Mutations in a minibinder designed against Phycisphaerae 6,7-dimethyl-8-ribityllumazine synthase

The starting design was a 71-residue, two-helix minibinder modelled against 6,7-dimethyl-8-ribityllumazine synthase from Phycisphaerae. All structures and binding effects here are computed, not measured, and may be mistaken.

Target sequence: MHIETQESVDAGGRRVAVVVSRYHRAITDALADGARSAFLAAGGRGDDLTIVPAPGAFELTAITRALAGDPAIDGVVALGCIIRGETTHDQHLAAAIAHGLTQVTLATGTPVAFGVLTCQTLHQARERAGGEHGNKGVEAMRALLESMATLAAIARGDGAGVRS

Starting binder sequence: GDDDDDDDEEADIAFQLRDAEESLEEFQQALQEWEKQGLLDDPKIAERLRIKLFNLQSNVKFFKEELEKFQ

This is the structural model for those sequences.
């Protein structure tokens, strides 16, 4: 039984942007590779995927907002890595980004998937960027594609033409 | 006090409604331009734009209903 086949959607004809924080680039590049691989595996074309850098995780919200407002974009994946340090603002930053990305989805009508790692160590982050615990970029892209399919089905199921 | 908490929540919802309305208006203006450019002749592009329009309309409806809870 291929459970992903049951939840997978065809990414053909979909235009997706991946916003990738460059803070902890080795990890975030691996997240982006995972997201790209998931998009292609779902039938997406390489020319339909745009990878957009962000200097760091703080800038993800603003760049995602700009891309989500672009009518040529079906969805956005935001990828980043925050390693909890001795400062307290790392947790506040992650929460602020998650809140901001939720607001982007609500304000633009464009689905946004959250693929920002928040880990205690770089080792833990590597394990979730293609290591033993999977790849958060793959998961985020799959979630985006599933969300897009669900929203499209809801929009068709609200088919006012049938009930009108 | 208790009234301050309700005022903050109501104001936050009203801001979200305004932002959703502005996004919908911006999208509708852009849709007119894309029609002039012939972009809606492609069925995949037309479907994408109809879905986004539906989502934006749903967001406005959602925040209107949330704001009505403070009447």
């Amino acid at each position: 039984m291929h459970i992903e086949t049951q939840e997978s959607v065809d990414a053909g004809g979909r235009r997706v942007a991946v916003v990738v924080s460059r803070y902890h680039r080795a990890i975030t590049d691996a997240l982006a590779d995972g997201a790209r691989s998931a998009f292609l595996a779902a039938g997406g074309r390489g020319d339909d995927l745009t990878i957009v850098p962000a200097p760091g995780a703080f800038e993800l919200t603003a760049i995602t907002r700009a891309l989500a407002g672009d009518p040529a974009i079906d969805g956005v994946v935001a990828l980043g890595c925050i390693i909890r340090g001795e400062t307290t603002h790392d947790q506040h930053l992650a929460a602020a980004i998650a809140h901001g990305l939720t607001q982007v989805t609500l304000a633009t009508g464009t689905p946004v998937a959250f693929g920002v790692l928040t880990c205690q160590t770089l080792h833990q982050a590597r394990e979730r960027a293609g290591g033993e615990h999977g790849n958060k970029g793959v998961e985020a892209m799959r979630a985006l594609l599933e969300s897009m399919a669900t929203l499209a089905a809801i929009a068709r199921g609200d088919g006012a033409g049938v009930r009108s | 006090g208790d009234d301050d908490d309700d005022d903050d929540e109501e104001a936050d919802i009203a801001f979200q409604l305004r932002d959703a309305e502005e996004s919908l208006e911006e999208f509708q203006q852009a849709l007119q331009e894309w029609e002039k450019q012939g972009l809606l002749d492609d069925p995949k592009i037309a479907e994408r734009l109809r879905i986004k329009l539906f989502n934006l309309q749903s967001n406005v409806k959602f925040f209107k209903e949330e704001l009505e809870k403070f009447q």

The binder's second helix made most of the contacts. Its Arg48, Leu49 and Lys52 met the target loop from Asp70 to Asp74, Asn55, Leu56 and Asn59 lay along target Leu106 to Gly109, and Glu47, Ile51 and Phe54 faced target Ala152 to Asp158. From the first helix, Gln16, Asp19 and Trp34 reached target Gln103, Arg65 and Pro71, respectively. Each mutant of the binder was compared with the reference, the best design up to that point, which changed only where stated.

(1) The p.Arg48Glu/p.Phe63Val mutant, altered twice in the second helix, was predicted to be damaging. Arg48 had formed a salt bridge with target Asp74 and a hydrogen bond to the target Gly13 backbone, whereas Phe63 only grazed target Leu106. The mutant could not be placed reliably, plausibly because glutamate would repel Asp74.

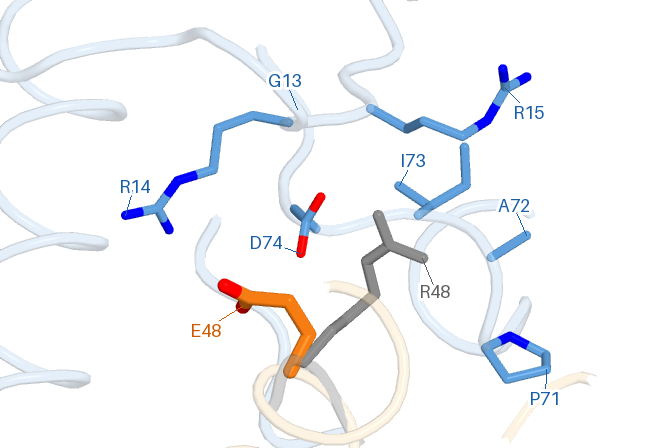
p.Arg48Glu overlaid on the reference pose near target Gly13, Ala72 and Asp74, with the old side chain gray, the new one orange and target residues blue. Each close-up shows one of several predicted models, with close polar atoms joined by dashes; the text counts only contacts that most of the models share.

(2) The pair p.Trp34Val/p.Phe54Lys was computed to be unfavorable, leaving the binding mode uncertain. Trp34 had rested against target Pro71, and Phe54 against target Ile154, Ala155 and Asp158. Replacing both aromatic rings probably cost nonpolar contact, although their shares could not be separated.

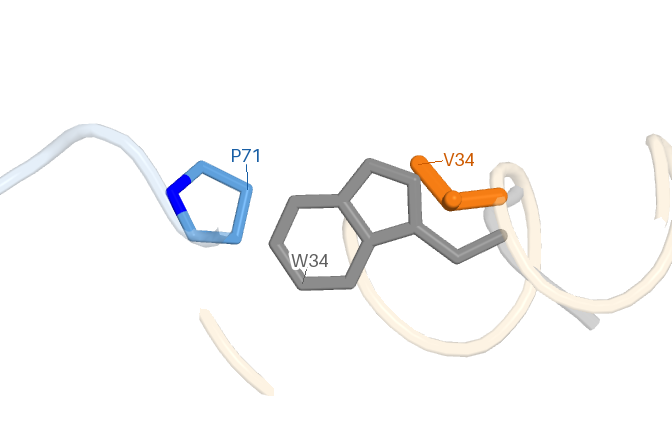
p.Trp34Val overlaid on the reference pose beside target Pro71.

(3) With one mutation in each helix, p.Glu21Lys/p.Glu68Ala was predicted to be advantageous and became the reference. Neither position touched the target consistently, before or after. Elsewhere, binder Arg50 gained a hydrogen bond to the target Ala155 backbone, and Phe54 reached target Val162. Reducing the binder's considerable negative charge may have contributed indirectly.

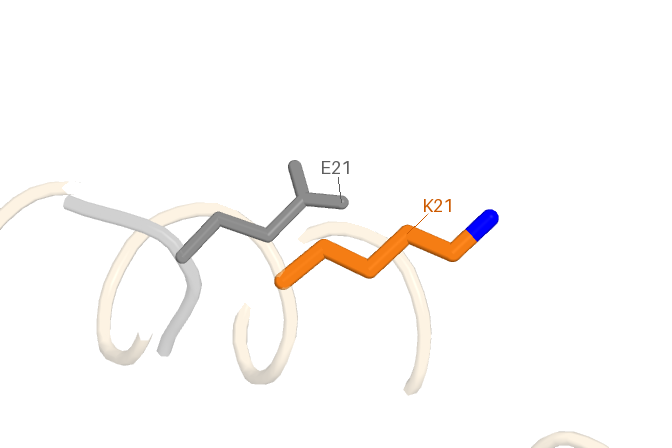
p.Glu21Lys, with no target residue close enough to draw.

(4) The combination p.Asp7Glu/p.Arg48Lys was expected to hurt severely, and no dependable complex emerged. Asp7, in the first helix, had no lasting target contact. Arg48 in this reference bonded to the target Pro71 backbone while pairing with target Asp74. Lysine kept the charge but lacked the broad guanidinium group, which may be needed to serve both partners.

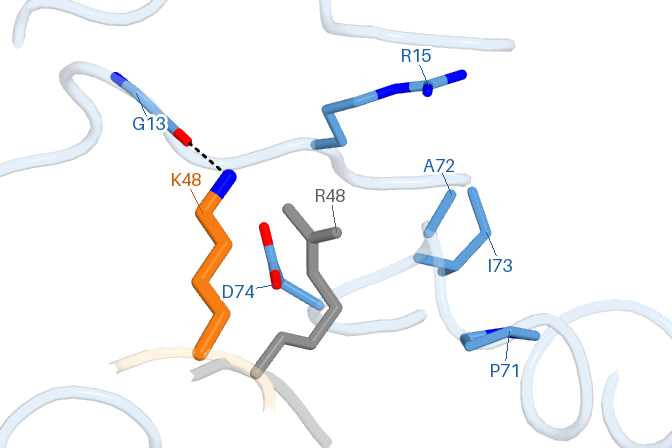
p.Arg48Lys near target Pro71, Ala72 and Asp74.

(5) For p.Glu25Lys/p.Pro43Gly, the computed effect was strongly unfavorable. Neither Glu25, in the first helix, nor Pro43, early in the second, had engaged the target steadily, so contacts did not explain the loss of a defined pose. Exchanging rigid proline for flexible glycine might have loosened the helical hairpin.

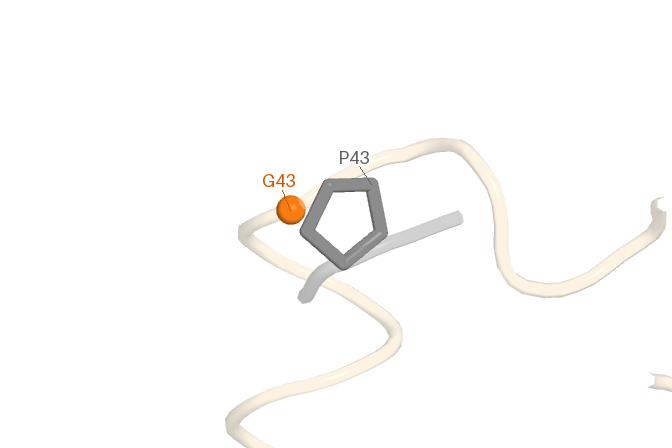
p.Pro43Gly, with no target residue within drawing range.

(6) The p.Arg48Lys/p.Phe54His mutant was predicted to be highly damaging and had no reliable placement. It altered both the arginine paired with target Asp74 and the ring lying against target Ile154, Ala155 and Val162. A second loss with Lys48 cast suspicion on that mutation, without isolating it.

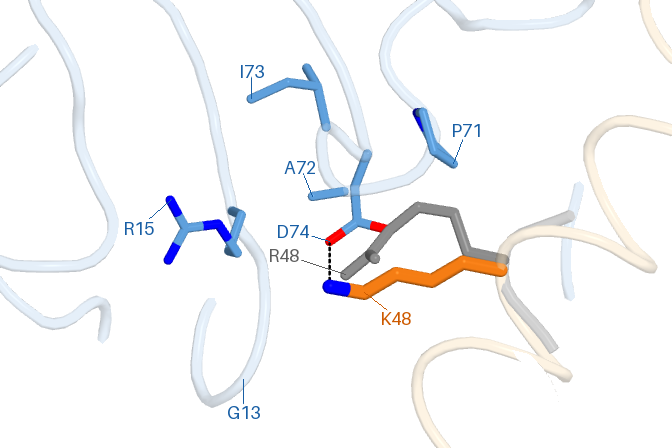
p.Arg48Lys beside target Pro71, Ile73 and Asp74.

(7) Combining p.Asp12Tyr/p.Arg48Lys was likewise computed to be very unfavorable, with the pose unresolved. Asp12, in the first helix, had made no persistent contact. Lys48 had now fared badly with three different partners, suggesting that positive charge alone was insufficient beside target Asp74.

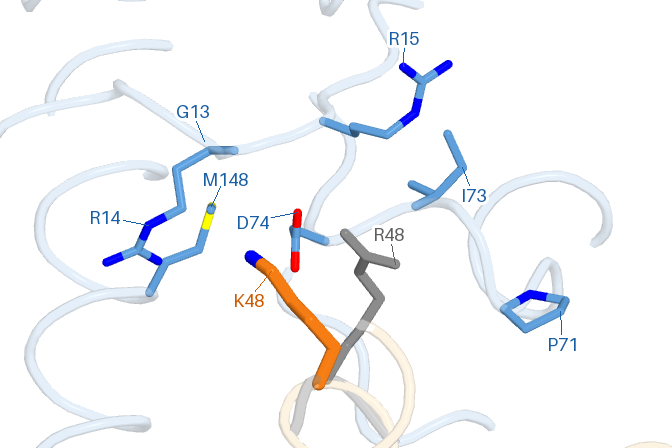
p.Arg48Lys overlaid on the reference pose near target Arg15, Pro71 and Asp74.

(8) The p.Arg48Tyr/p.Leu56Ile pair was expected to hurt greatly, and its position on the target was uncertain. Tyrosine could not supply the salt bridge to target Asp74. Leu56 had nestled against target Thr108 and Gly109, where isoleucine, branching closer to the backbone, may have fitted less well.

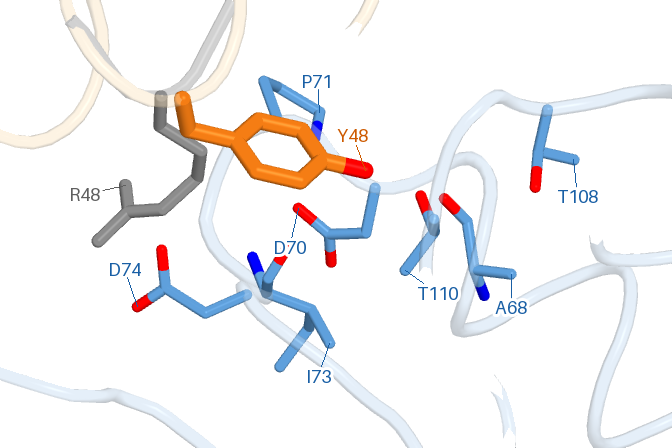
p.Arg48Tyr overlaid on the reference pose near target Asp70, Pro71 and Asp74.

(9) For p.Phe27His/p.Leu49Val, the prediction was severely damaging, with no settled binding mode. Leu49 had pressed against target Pro71, which the shorter valine might not reach. Phe27, in the first helix, had no steady target contact, but a more polar ring there could have disturbed the binder's own packing.

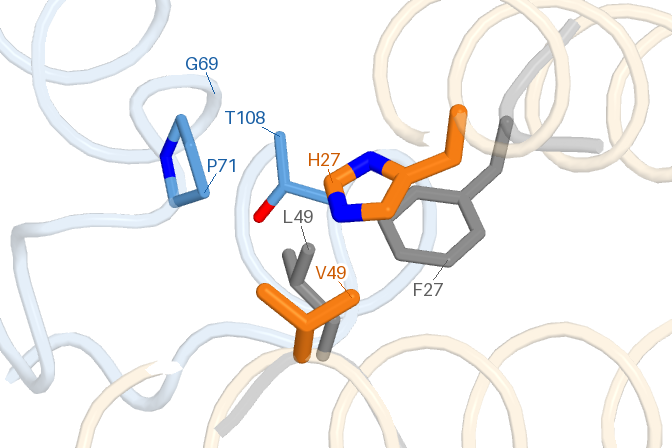
p.Phe27His/p.Leu49Val near target Gly69, Pro71 and Thr108.

(10) The mutant p.Glu26Tyr/p.Leu56Glu was computed to be strongly unfavorable and could not be positioned with confidence. Glu26, in the first helix, had lain outside the interface. Glutamate at 56 would bring a charge against target Thr108 and Gly109, which offered no opposite charge to offset shedding its water.

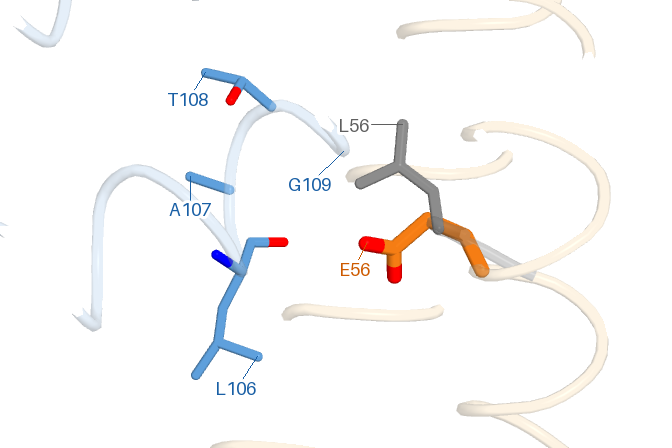
p.Leu56Glu overlaid on the reference pose beside target Leu106 to Gly109.

(11) The pair p.Ala30Asn/p.Phe54His was expected to help and was carried forward as the reference. Position 30, in the first helix, stayed clear of the target. His54 touched only target Ala155, whereas phenylalanine had also met Ile154 and Val162, so contacts did not account for the gain. The result did point to Lys48 as the likelier liability in mutant 6.

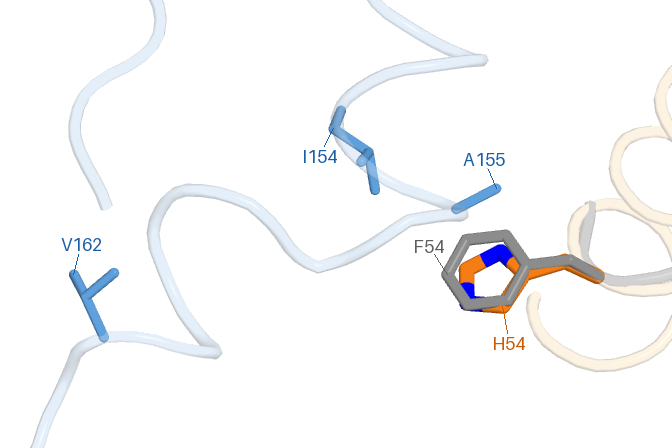
p.Phe54His near target Ile154, Ala155 and Val162.

(12) The p.Ser23Glu/p.Ile51Phe mutant was predicted to be very damaging, yielding no trustworthy complex. Ser23, in the first helix, had sat against target Ala107, and Ile51 against target Ala152 and Ala155. Both replacements were larger and may have crowded these close approaches to small alanines.

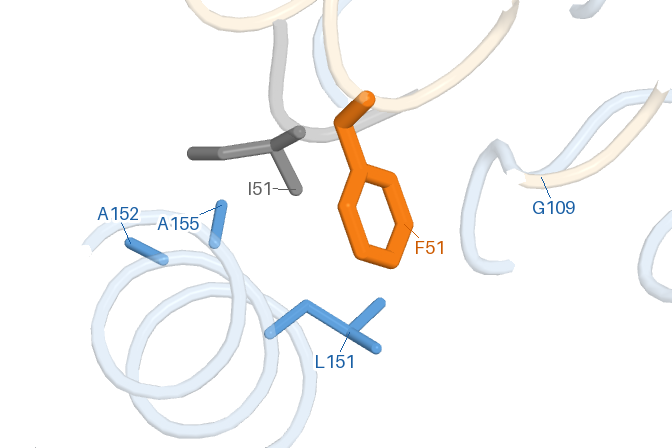
p.Ile51Phe near target Leu151, Ala152 and Ala155.

(13) Together, p.Glu47Ile/p.Leu56Asn were expected to hurt badly, and the pose became indeterminate. Glu47 had only brushed target Arg156 in this reference. The likelier cause was exchanging the nonpolar Leu56 for a shorter, polar amide against target Thr108 and Gly109.

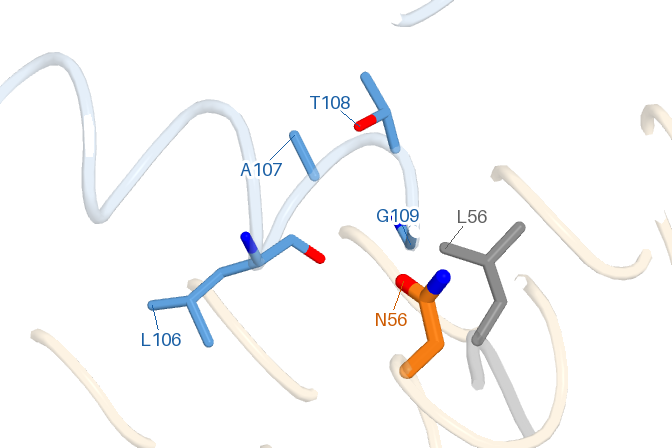
p.Leu56Asn beside target Leu106 to Gly109.

(14) The computed outcome of p.Arg48Ala/p.Arg50His was highly unfavorable, with no credible placement. Alanine could reproduce neither the bonds from Arg48 to target Pro71 and Asp74 nor its packing along target Ala72 and Ile73. Histidine was probably too short to keep the bond from Arg50 to the target Ala155 backbone.

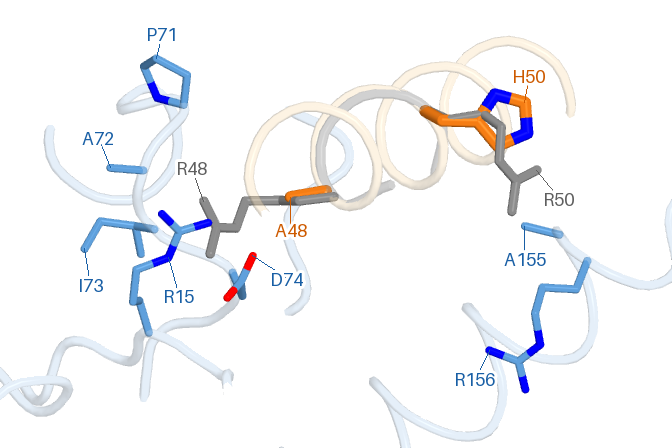
p.Arg48Ala/p.Arg50His near target Pro71, Asp74 and Ala155.

(15) The p.Trp34Phe/p.Ile51Val mutant was predicted to be severely damaging. Both mutations kept a nonpolar side chain but trimmed it, at 34 against target Pro71 and at 51 against target Ala152 and Ala155. Either could have contributed to the loss of a clear pose.

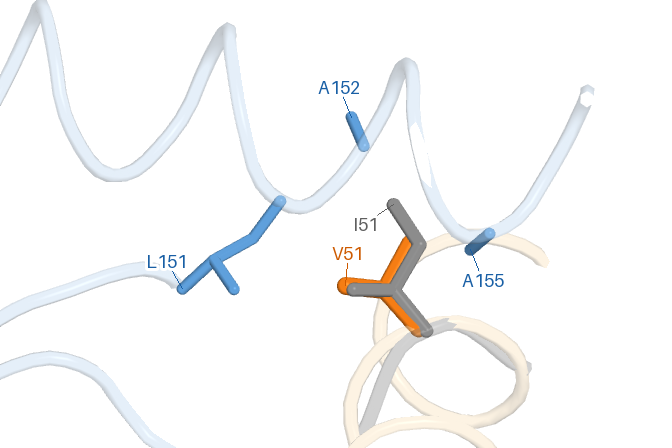
p.Ile51Val near target Leu151, Ala152 and Ala155.

(16) For p.Leu39Gln/p.Leu56Asn, the effect was computed to be very unfavorable, and the binding mode was unresolved. Leu39, in the loop between the helices, had joined Trp34 and Leu49 around target Pro71. Polar amides there and opposite target Thr108 and Gly109 probably weakened two nonpolar patches at once.

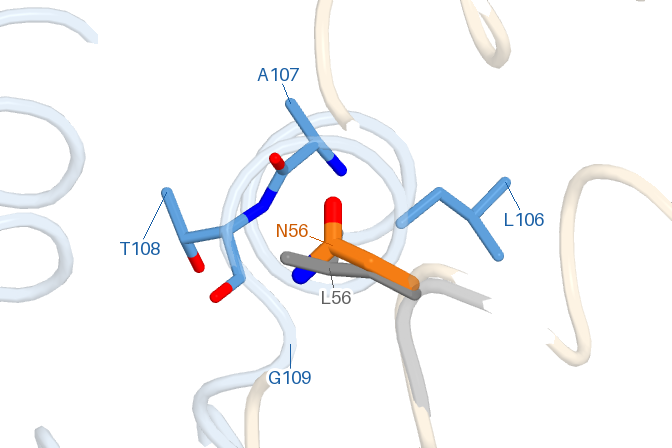
p.Leu56Asn facing target Thr108 and Gly109.

(17) The p.Glu47Ala/p.Ile51Thr pair was predicted to be tolerated, performing about as well as the reference without replacing it. Ala47 gave up the marginal contact with target Arg156. Thr51 kept target Ala155 and exchanged Ala152 for Leu151. Since threonine and valine are similar in size, this suggested that the loss in mutant 15 owed more to p.Trp34Phe.

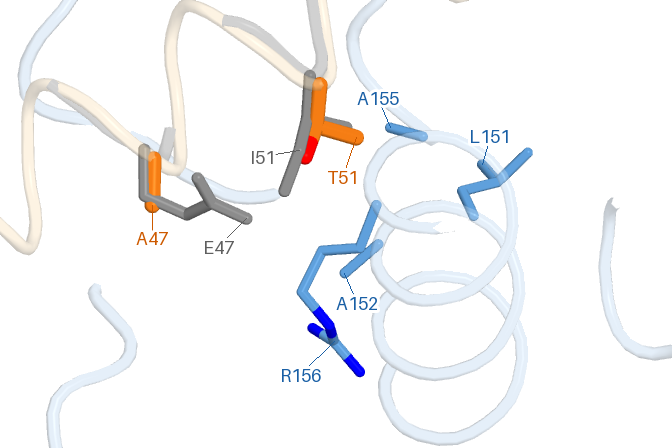
p.Glu47Ala/p.Ile51Thr near target Leu151, Ala152, Ala155 and Arg156.

(18) The mutant p.Ser23Val/p.Leu56Thr was expected to hurt substantially and had no dependable pose. Valine added bulk against target Ala107, while threonine shortened the side chain facing target Thr108 and Gly109. Even isoleucine had fared badly at 56, so leucine's shape may have mattered as well as its nonpolar character.

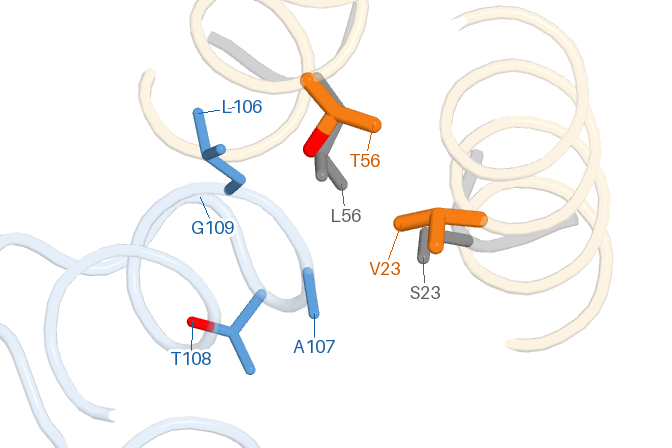
p.Ser23Val/p.Leu56Thr beside target Leu106 to Gly109.

(19) In the first helix, p.Phe15Gly/p.Glu22Ala was computed to be favorable and became the reference. Neither position contacted the target steadily in either design, so the interface offered no direct explanation. As in mutant 3, an acidic side chain was removed, but its role was not isolated.

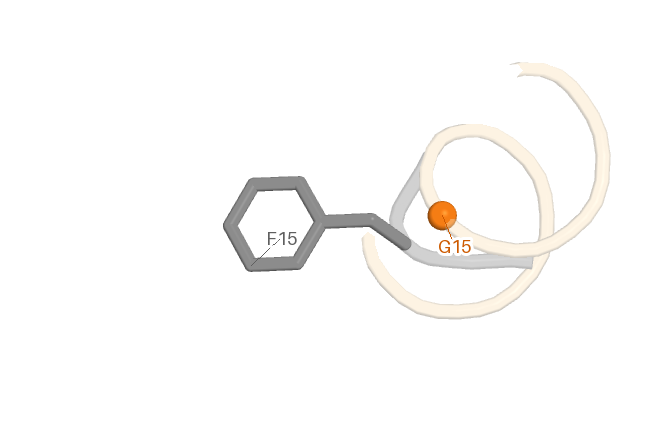
p.Phe15Gly, with no target residue near enough to show.

Mutant 19 was the best design overall, with a confidently modelled interface and a far better predicted outcome than the start. It carried p.Phe15Gly/p.Glu21Lys/p.Glu22Ala/p.Ala30Asn/p.Phe54His/p.Glu68Ala, of which only His54 touched the target, at Ile154 and Ala155.

Final binder sequence: GDDDDDDDEEADIAGQLRDAKASLEEFQQNLQEWEKQGLLDDPKIAERLRIKLHNLQSNVKFFKEELAKFQ

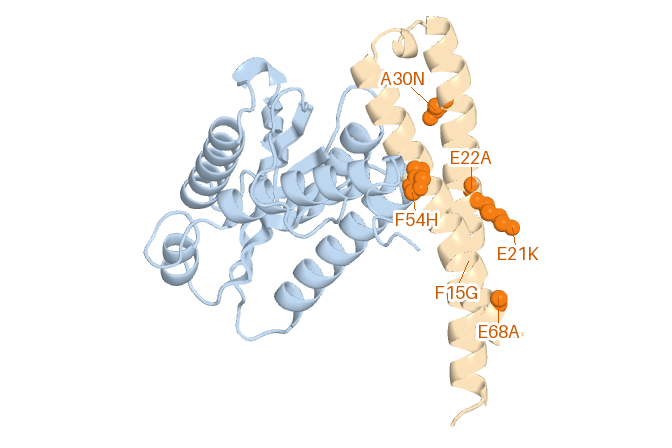
The final complex, with the target pale blue, the binder pale orange and side chains that differ from the start as orange spheres.

Because every mutant carried two mutations, preferences at single positions remain inferences. The predictions favored arginine at binder position 48, bridging target Asp74 and the Pro71 backbone, and leucine at 56, against target Thr108 and Gly109; every mutant altering either fared worse. They also favored large nonpolar side chains around target Pro71 (Trp34, Leu39 and Leu49) and a small Ser23 against target Ala107. Binder Lys52, Asn55 and Asn59, never varied, supplied hydrogen bonds to the target backbone at Asp70 and Ile73, Gly109 and Leu106, respectively.

The target helix around Ala155 appeared more permissive, accepting isoleucine or threonine at binder position 51 and phenylalanine or histidine at 54. Improvements came mostly with mutations outside the interface, twice including the removal of glutamate. The predictions argued against substituting even lysine for Arg48, shrinking or adding polarity to the cluster around target Pro71, replacing Leu56, adding bulk at 23 or 51, and, more tentatively, exchanging Pro43 for glycine.